# Side-chain substitutions in a minibinder against HpaR

The target is HpaR, the homoprotocatechuate degradation regulator of Acinetobacter.

Target sequence: MTHQEDDFKFTRDSIALACSRARDAVVSNFSPHFLKWEITEQQWRVMRILYENEQLSLSELCQHSCIHKASMSRIITTLIERGWVNKQRDQVDTRSFNINLTEEGYQFVLNAQGVGHQIYEEIYQKYGRQKVKLLLEMLHDLEVVRKSG

Starting binder sequence: QTAEEKLREVADIVAAAEPDSEQLKIHRELHQRIIRLIKTAGPAEIPARFREIVGEIKERLGLEELQPFLQ

Computed backbone of the complex, before any changes:
Amino acid sequence: MTHQEDDFKFTRDSIALACSRARDAVVSNFSPHFLKWEITEQQWRVMRILYENEQLSLSELCQHSCIHKASMSRIITTLIERGWVNKQRDQVDTRSFNINLTEEGYQFVLNAQGVGHQIYEEIYQKYGRQKVKLLLEMLHDLEVVRKSG
Amino acid sequence: QTAEEKLREVADIVAAAEPDSEQLKIHRELHQRIIRLIKTAGPAEIPARFREIVGEIKERLGLEELQPFLQ
Repeated sequence: MTHQEDDFKFTRDSIALACSRARDAVVSNFSPHFLKWEITEQQWRVMRILYENEQLSLSELCQHSCIHKASMSRIITTLIERGWVNKQRDQVDTRSFNINLTEEGYQFVLNAQGVGHQIYEEIYQKYGRQKVKLLLEMLHDLEVVRKSG
Repeated sequence: QTAEEKLREVADIVAAAEPDSEQLKIHRELHQRIIRLIKTAGPAEIPARFREIVGEIKERLGLEELQPFLQ
């Protein structure tokens, strides 16, 4: 009894690993669609974040998405080649770049988001809407532990 | 509930809408205008502009689910 409370087992008790495994479980529901759309989850994440924002700096995109700058740079290059994203130098801070969706990118998200909504609706029904609401609340609250500069 | 929170709910409704291909540009323009208002307006400015932009969106996009936000 007390041994359980005193013992730390990484695979059971790591919050970071638990979150990663939970994310993988949720994302796995999207895999057939990502294959059909010929995109990665990270590319989808970037497109969705840009859809919810008019324009973001590269730094803001990294912050919102939790994607490192090197990976983000490659993602943006691929999305530009697909004709879905524009990248332009900021007029005030010329060391930074601003990112937004093209008309085609915006249309892609509009057409694809219904699939995403359906997938999340199925998850809500399987797992429980109230449990999802509580889980999201707890995850948002957990961010208070973030080390910041 | 703050006016910013209500405007964010409106933004969600607009984001989920299914505009015709002819309405794509106006849908994006109005969606982005809500986003810009949320990001850049001061606390007093949002309430003053709320009804104007929400009413325009409802009218231009035919989104009757926005009627409760207009009173």

All structures and effects on binding described here come from computation, not experiment.

## The binder's two contacting helices

Round 1 makes two substitutions in the binder: A to E at position 16 and R to Q at position 36. A16, in helix 1, grazes target Q113 and H117, while R36, in helix 2, forms a salt bridge with target E54. Predicted affinity falls relative to the starting design, which remains the baseline. The variant cannot be placed reliably, and either substitution could be responsible.

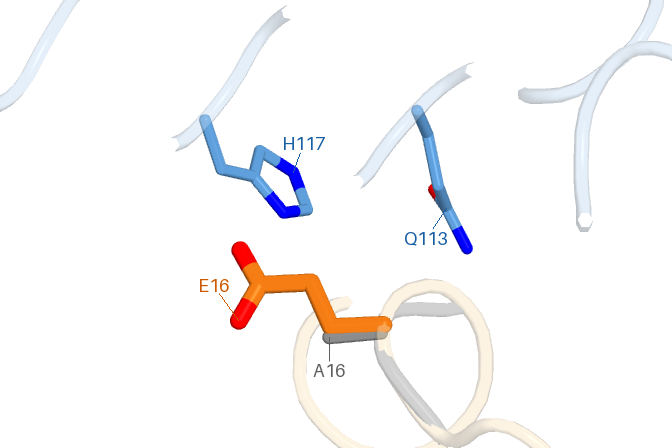
A to E at position 16, overlaid on the earlier pose near target Q113 and H117, with the old side chain gray, the new one orange and target residues blue. Only one of the repeated predictions is pictured each time, with dashes for its possible hydrogen bonds; the text counts only contacts that most of the models share.

Round 2 changes R to Y at position 8 and A to E at position 11, helix 1 sites without steady target contacts. Predicted affinity rises sharply, and this variant becomes the baseline. Y8 rests against target H117, and E11 hydrogen-bonds to target Y51 and Q113, replacing bonds from the binder's A15 backbone. Binder V14 and A15 now meet target L110, and binder S21 bonds to target E103. Helix 1 appears better anchored, though the credit cannot be divided between the substitutions.

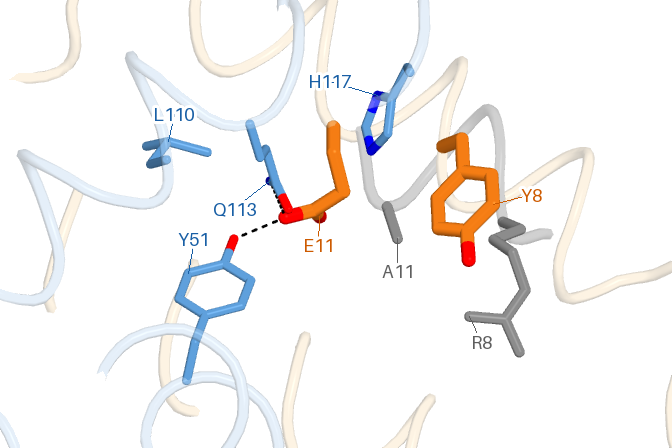
Substitutions at positions 8 and 11 near target Y51, L110, Q113 and H117, with the old binder overlaid on the new pose.

Round 3 changes R to A at position 28 in helix 2. The arginine lies against target L101 and Y106 and hydrogen-bonds to the L101 backbone. Its removal is predicted to destabilize the complex greatly. No dependable pose emerges, probably because alanine supplies neither the reach nor the hydrogen bond.

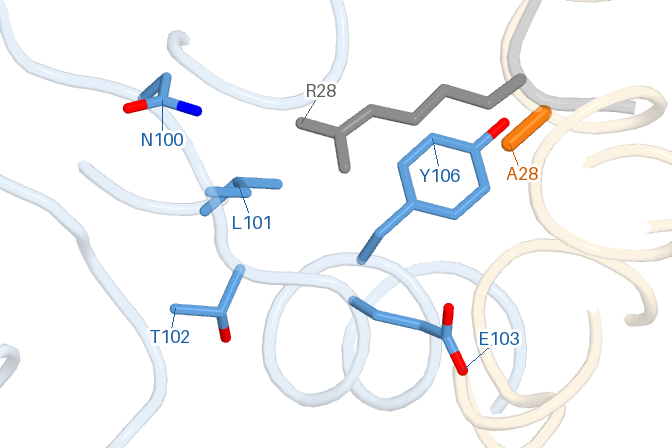
R to A at position 28, overlaid on the earlier pose beside target L101 and Y106.

Round 4 changes E to K at position 18, a loop site with no lasting target contact. Predicted affinity rises, and K18 joins the baseline. The lysine makes no steady contact either, but binder R28 gains a salt bridge to target E54, while binder K39 loses its bond to target N53. The effect seems indirect, perhaps electrostatic.

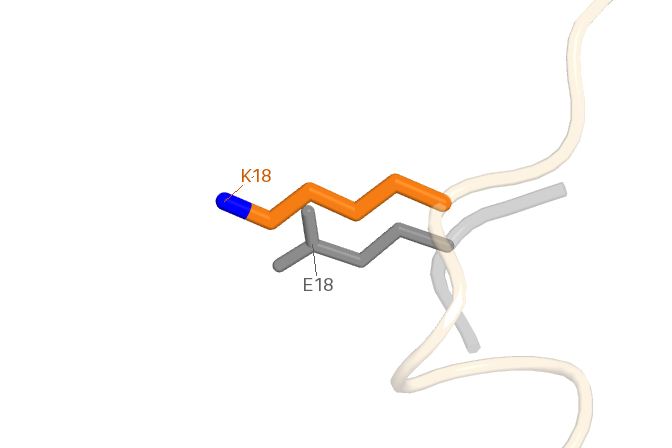
E to K at position 18, with no target residue close enough to draw.

## Around target Y106 and L110

Round 5 combines D to E at position 12 with L to G at position 24. D12, in helix 1, skims target G114 and H117; L24, in helix 2, nestles against target E103, Y106 and Q107. The pair is predicted to destabilize the complex. E12 reaches H117, but G24 makes only glancing contact. Glycine removes packing surface and favors helices poorly, making it the likelier cause.

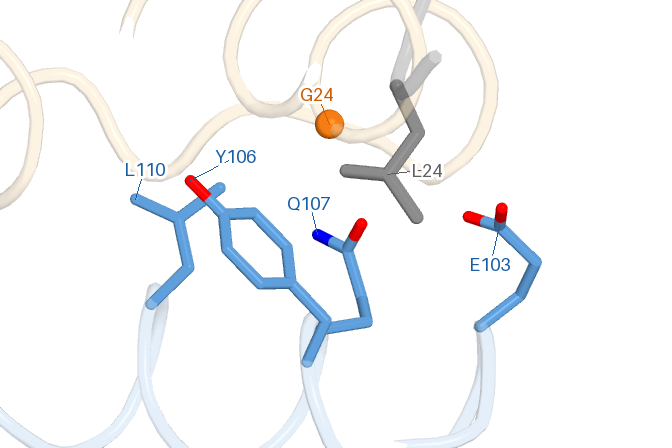
L to G at position 24, beside target E103, Y106, Q107 and L110.

Round 6 changes R to M at position 28, whose arginine now engages target E54, L101 and Y106. Predicted affinity falls. Methionine lies against target E103 and Y106 but forms neither the salt bridge nor the backbone bond, suggesting that a long nonpolar chain does only part of arginine's job.

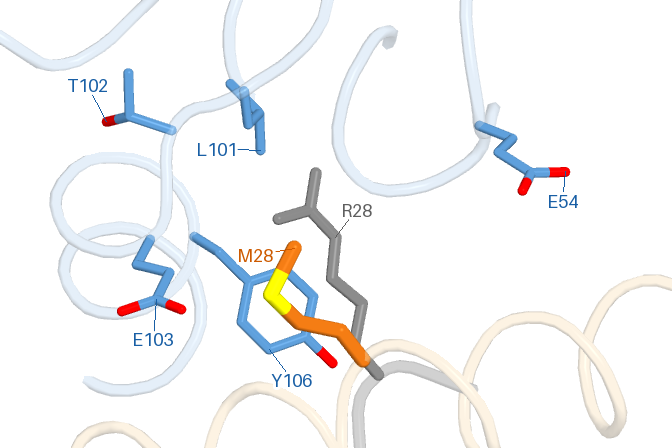
R to M at position 28, among target E54, L101, E103 and Y106.

Round 7 pairs L to Q at position 24 with H to Y at position 31, both in helix 2. The leucine contacts target E103, Y106 and Q107, and the histidine leans on target Y51. Predicted affinity falls steeply, leaving the pose uncertain. Added polarity at 24 or added bulk at 31 could be responsible.

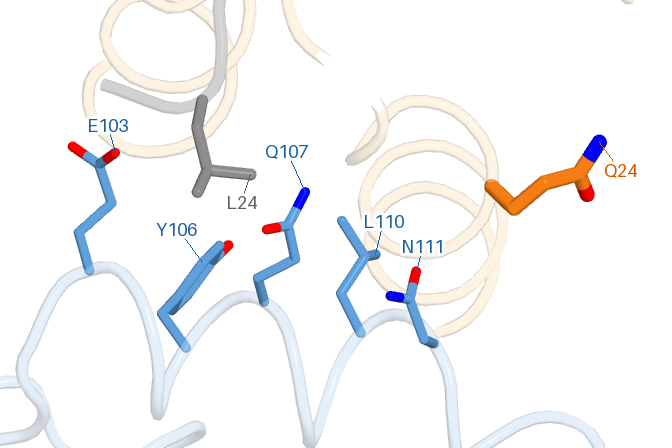
L to Q at position 24, overlaid on the earlier pose near target E103, Y106 and Q107.

Round 8 changes only L to F at position 24, against the same three target residues. This is predicted to destabilize the complex severely, and no reliable placement results. Both side chains are hydrophobic, so shape probably matters: the site seems to tolerate a rigid ring even less than the gap left by glycine.

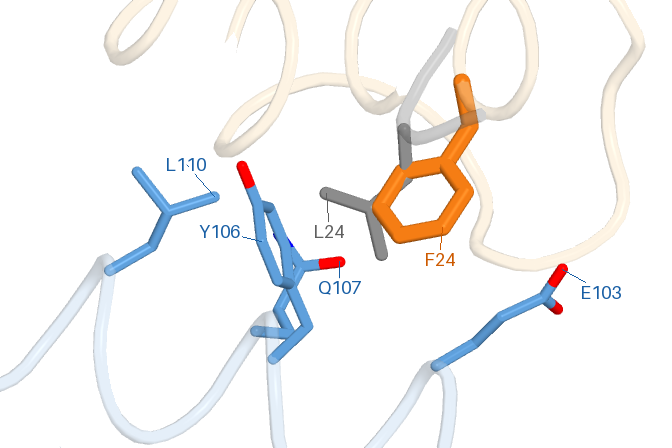
L to F at position 24, near target E103, Y106, Q107 and L110.

Round 9 changes V to S at position 14, where helix 1 presses on target L110. A large fall in predicted affinity follows, and the binding geometry becomes unclear. Small, polar serine is probably a poor partner for the leucine.

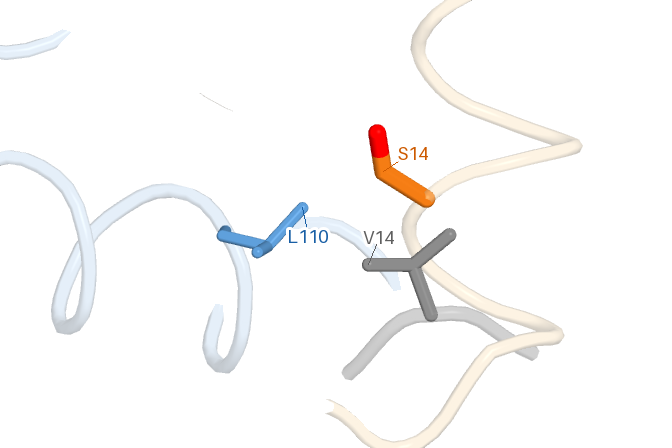
V to S at position 14, beside target L110.

Round 10 combines V to T at position 14, facing target L110, with K to Q at position 39, where helix 2 brushes target E52 and N53. Predicted affinity falls sharply, without a trustworthy pose. Threonine keeps valine's branching but adds a hydroxyl, so the result fits a need for nonpolar contact, although Q39 may contribute.

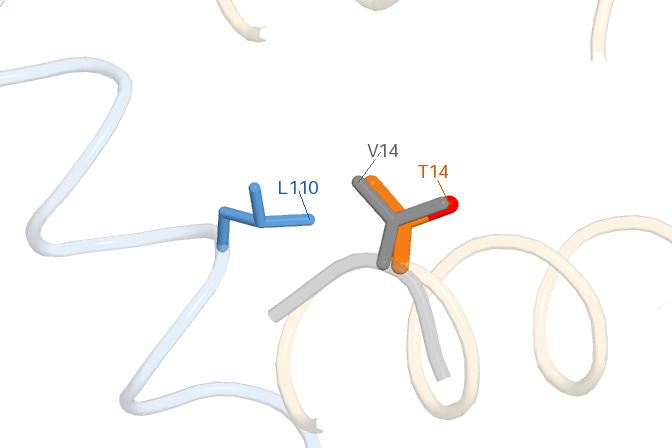
V to T at position 14, beside target L110.

Round 11 changes S to R at position 21, where serine in helix 2 hydrogen-bonds to target E103. The substitution is predicted to destabilize the complex. Arginine forms a salt bridge with E103, but binder L24 loses contact with that residue. An exposed ion pair may not repay the disturbed packing.

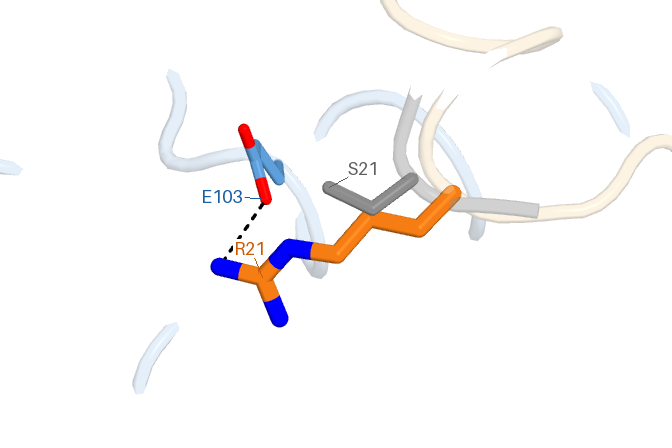
S to R at position 21, beside target E103.

Round 12 changes A to M at position 15, another helix 1 contact with target L110. Predicted affinity falls greatly. Methionine touches target L110 and N111, while binder H27 loses its packing against target Y106. The larger side chain may wedge the surfaces apart.

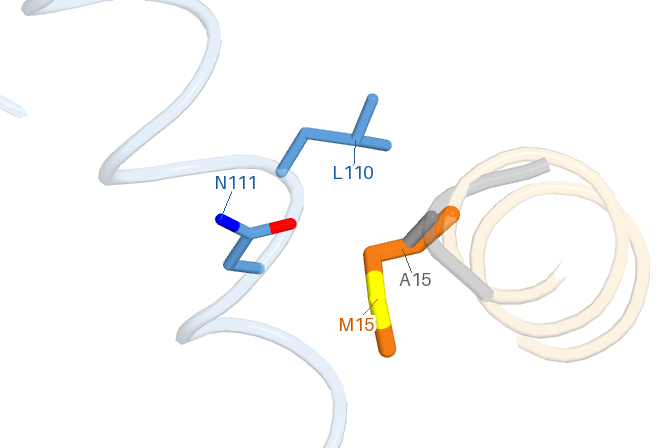
A to M at position 15, near target L110 and N111.

## Polar contacts and the binder's periphery

Round 13 changes E to W at position 11 and H to W at position 27. E11 hydrogen-bonds to target Y51 and Q113; H27, in helix 2, touches and bonds to target Y106. Together they are predicted to destabilize the complex. W11 covers target Y51, L110 and Q113 and bonds to the L110 backbone, while W27 bonds to Y51 and touches Y106 and L110. These contacts apparently fail to replace the original polar network, though neither substitution is isolated.

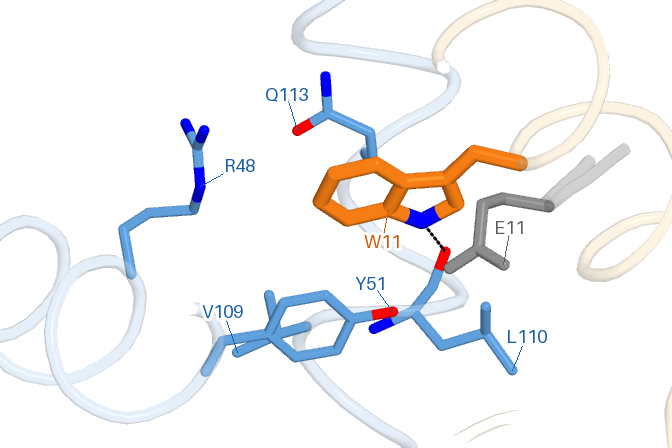
E to W at position 11, near target Y51, L110 and Q113.

Round 14 tests D to E at position 12 alone, at the fringe of target G114 and H117. Predicted affinity is essentially unchanged, and the baseline stands. E12 only grazes G114. This tolerance points to G24 as the cause of the loss in round 5.

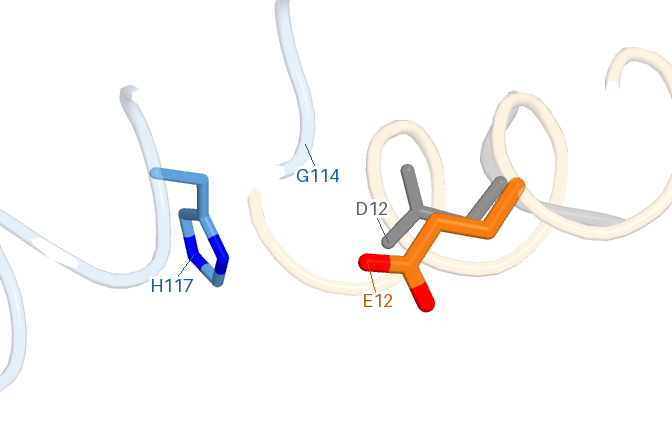
D to E at position 12, near target G114 and H117.

Round 15 combines R to Q at position 28, the partner of target E54, L101 and Y106, with I to V at position 35, which lightly touches target E52 from helix 2. Predicted affinity falls. V35 settles against E52, but Q28 keeps only the Y106 contact. Losing arginine's polar bonds is a plausible cause, as with methionine, though V35 may share responsibility.

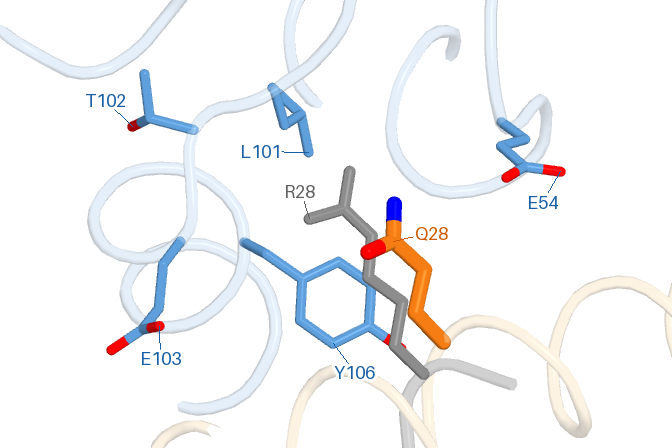
R to Q at position 28, among target E54, L101 and Y106.

Round 16 changes E to R at position 11, the hydrogen-bond partner of target Y51 and Q113. The charge reversal is predicted to destabilize the complex. R11 finds no steady partner, the pose shifts, and binder Y8 leaves target H117. The binder's A15 backbone resumes its original bonds to Y51 and Q113, suggesting that glutamate holds the newer pose in place.

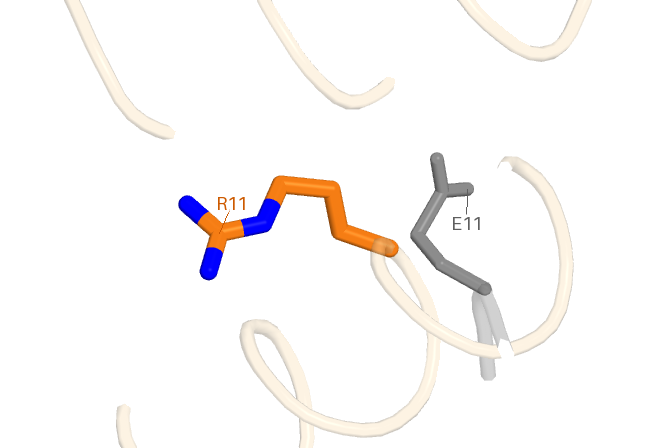
E to R at position 11, with the old binder overlaid on the new pose and no target residue close enough to draw.

Round 17 changes R to D at position 28, opposite target E54, L101 and Y106. Predicted affinity falls steeply, and the pose is unresolved. Aspartate is short and brings negative charge near target E54 and E103, so repulsion may compound the lost contacts.

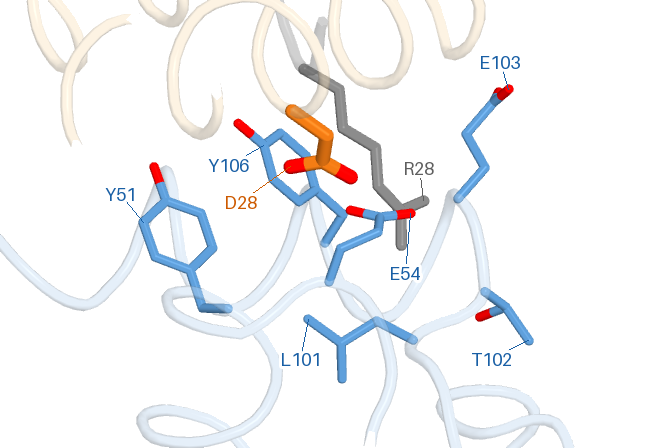
R to D at position 28, overlaid on the earlier pose near target E54, L101, E103 and Y106.

Round 18 changes Q to N at position 71, the binder's C-terminus, which has no steady target contact. This is predicted to stabilize the complex, and N71 enters the baseline. It makes no lasting contact itself, although binder K39 regains its bond to target N53. The contacts do not explain how this comes about.

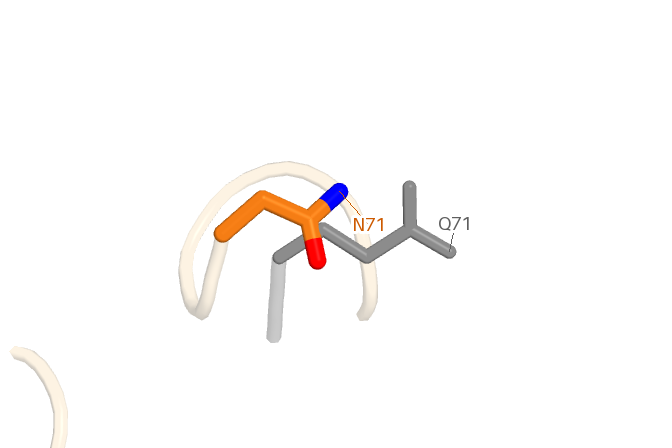
Q to N at position 71, with no target residue close enough to draw.

Round 19 changes E to L at position 11, where glutamate bonds to target Y51 and Q113. The predicted destabilization is large. Leucine holds no steady contact, and three binder–target pairings disappear: Y8 with H117, V14 with L110 and R28 with E54. Glutamate's hydrogen bonds probably help align the wider interface.

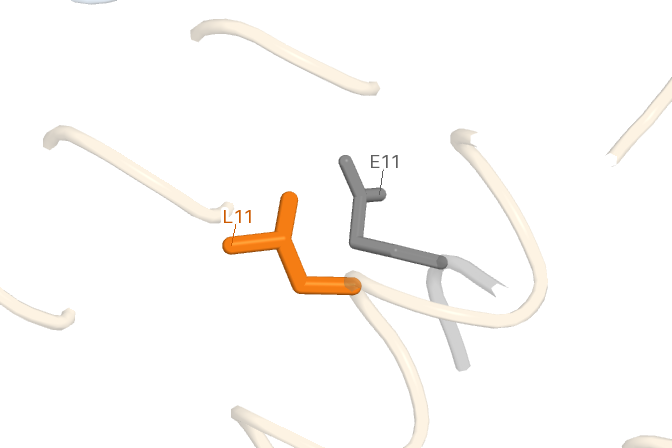
E to L at position 11, with the old binder overlaid on the new pose and no target residue close enough to draw.

## What HpaR wants from a binder

The best design, from round 18, carries Y8, E11, K18 and N71. Its predicted affinity is far above that of the start, and its interface is modelled with confidence.

Final binder sequence: QTAEEKLYEVEDIVAAAKPDSEQLKIHRELHQRIIRLIKTAGPAEIPARFREIVGEIKERLGLEELQPFLN

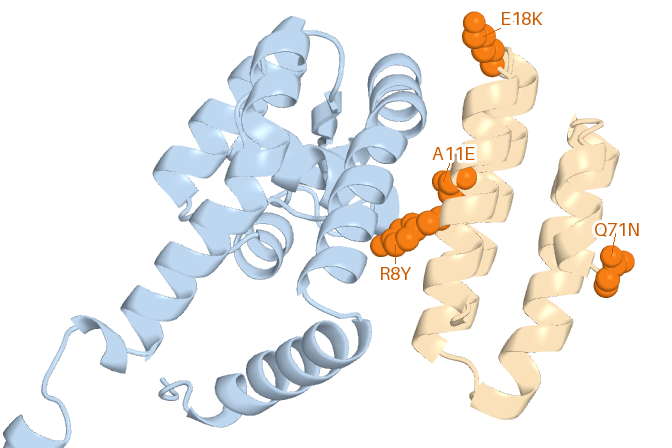
The final complex, with the target pale blue, the binder pale orange and side chains that differ from the start as orange spheres.

In the binder's helix 1, the predictions favor glutamate at 11 to accept hydrogen bonds from target Y51 and Q113, alongside tyrosine at 8 against target H117. Target L110 is best met by compact nonpolar residues, valine at 14 and alanine at 15. Position 12 accepts either acidic residue.

In helix 2, they favor serine at 21 for target E103, leucine at 24 against target Y106 and Q107, and arginine at 28, which combines packing, a backbone bond to target L101 and a salt bridge to target E54. Binder H27 and H31 meet target Y106 and Y51, respectively, but neither is tested alone. K18 and N71 appear to help indirectly.

The predictions argue against extra bulk at binder positions 15, 21 and 24, glycine at 24, polarity at 14, and giving up E11 or R28. Additional contacts do not appear to compensate for disturbing this close fit.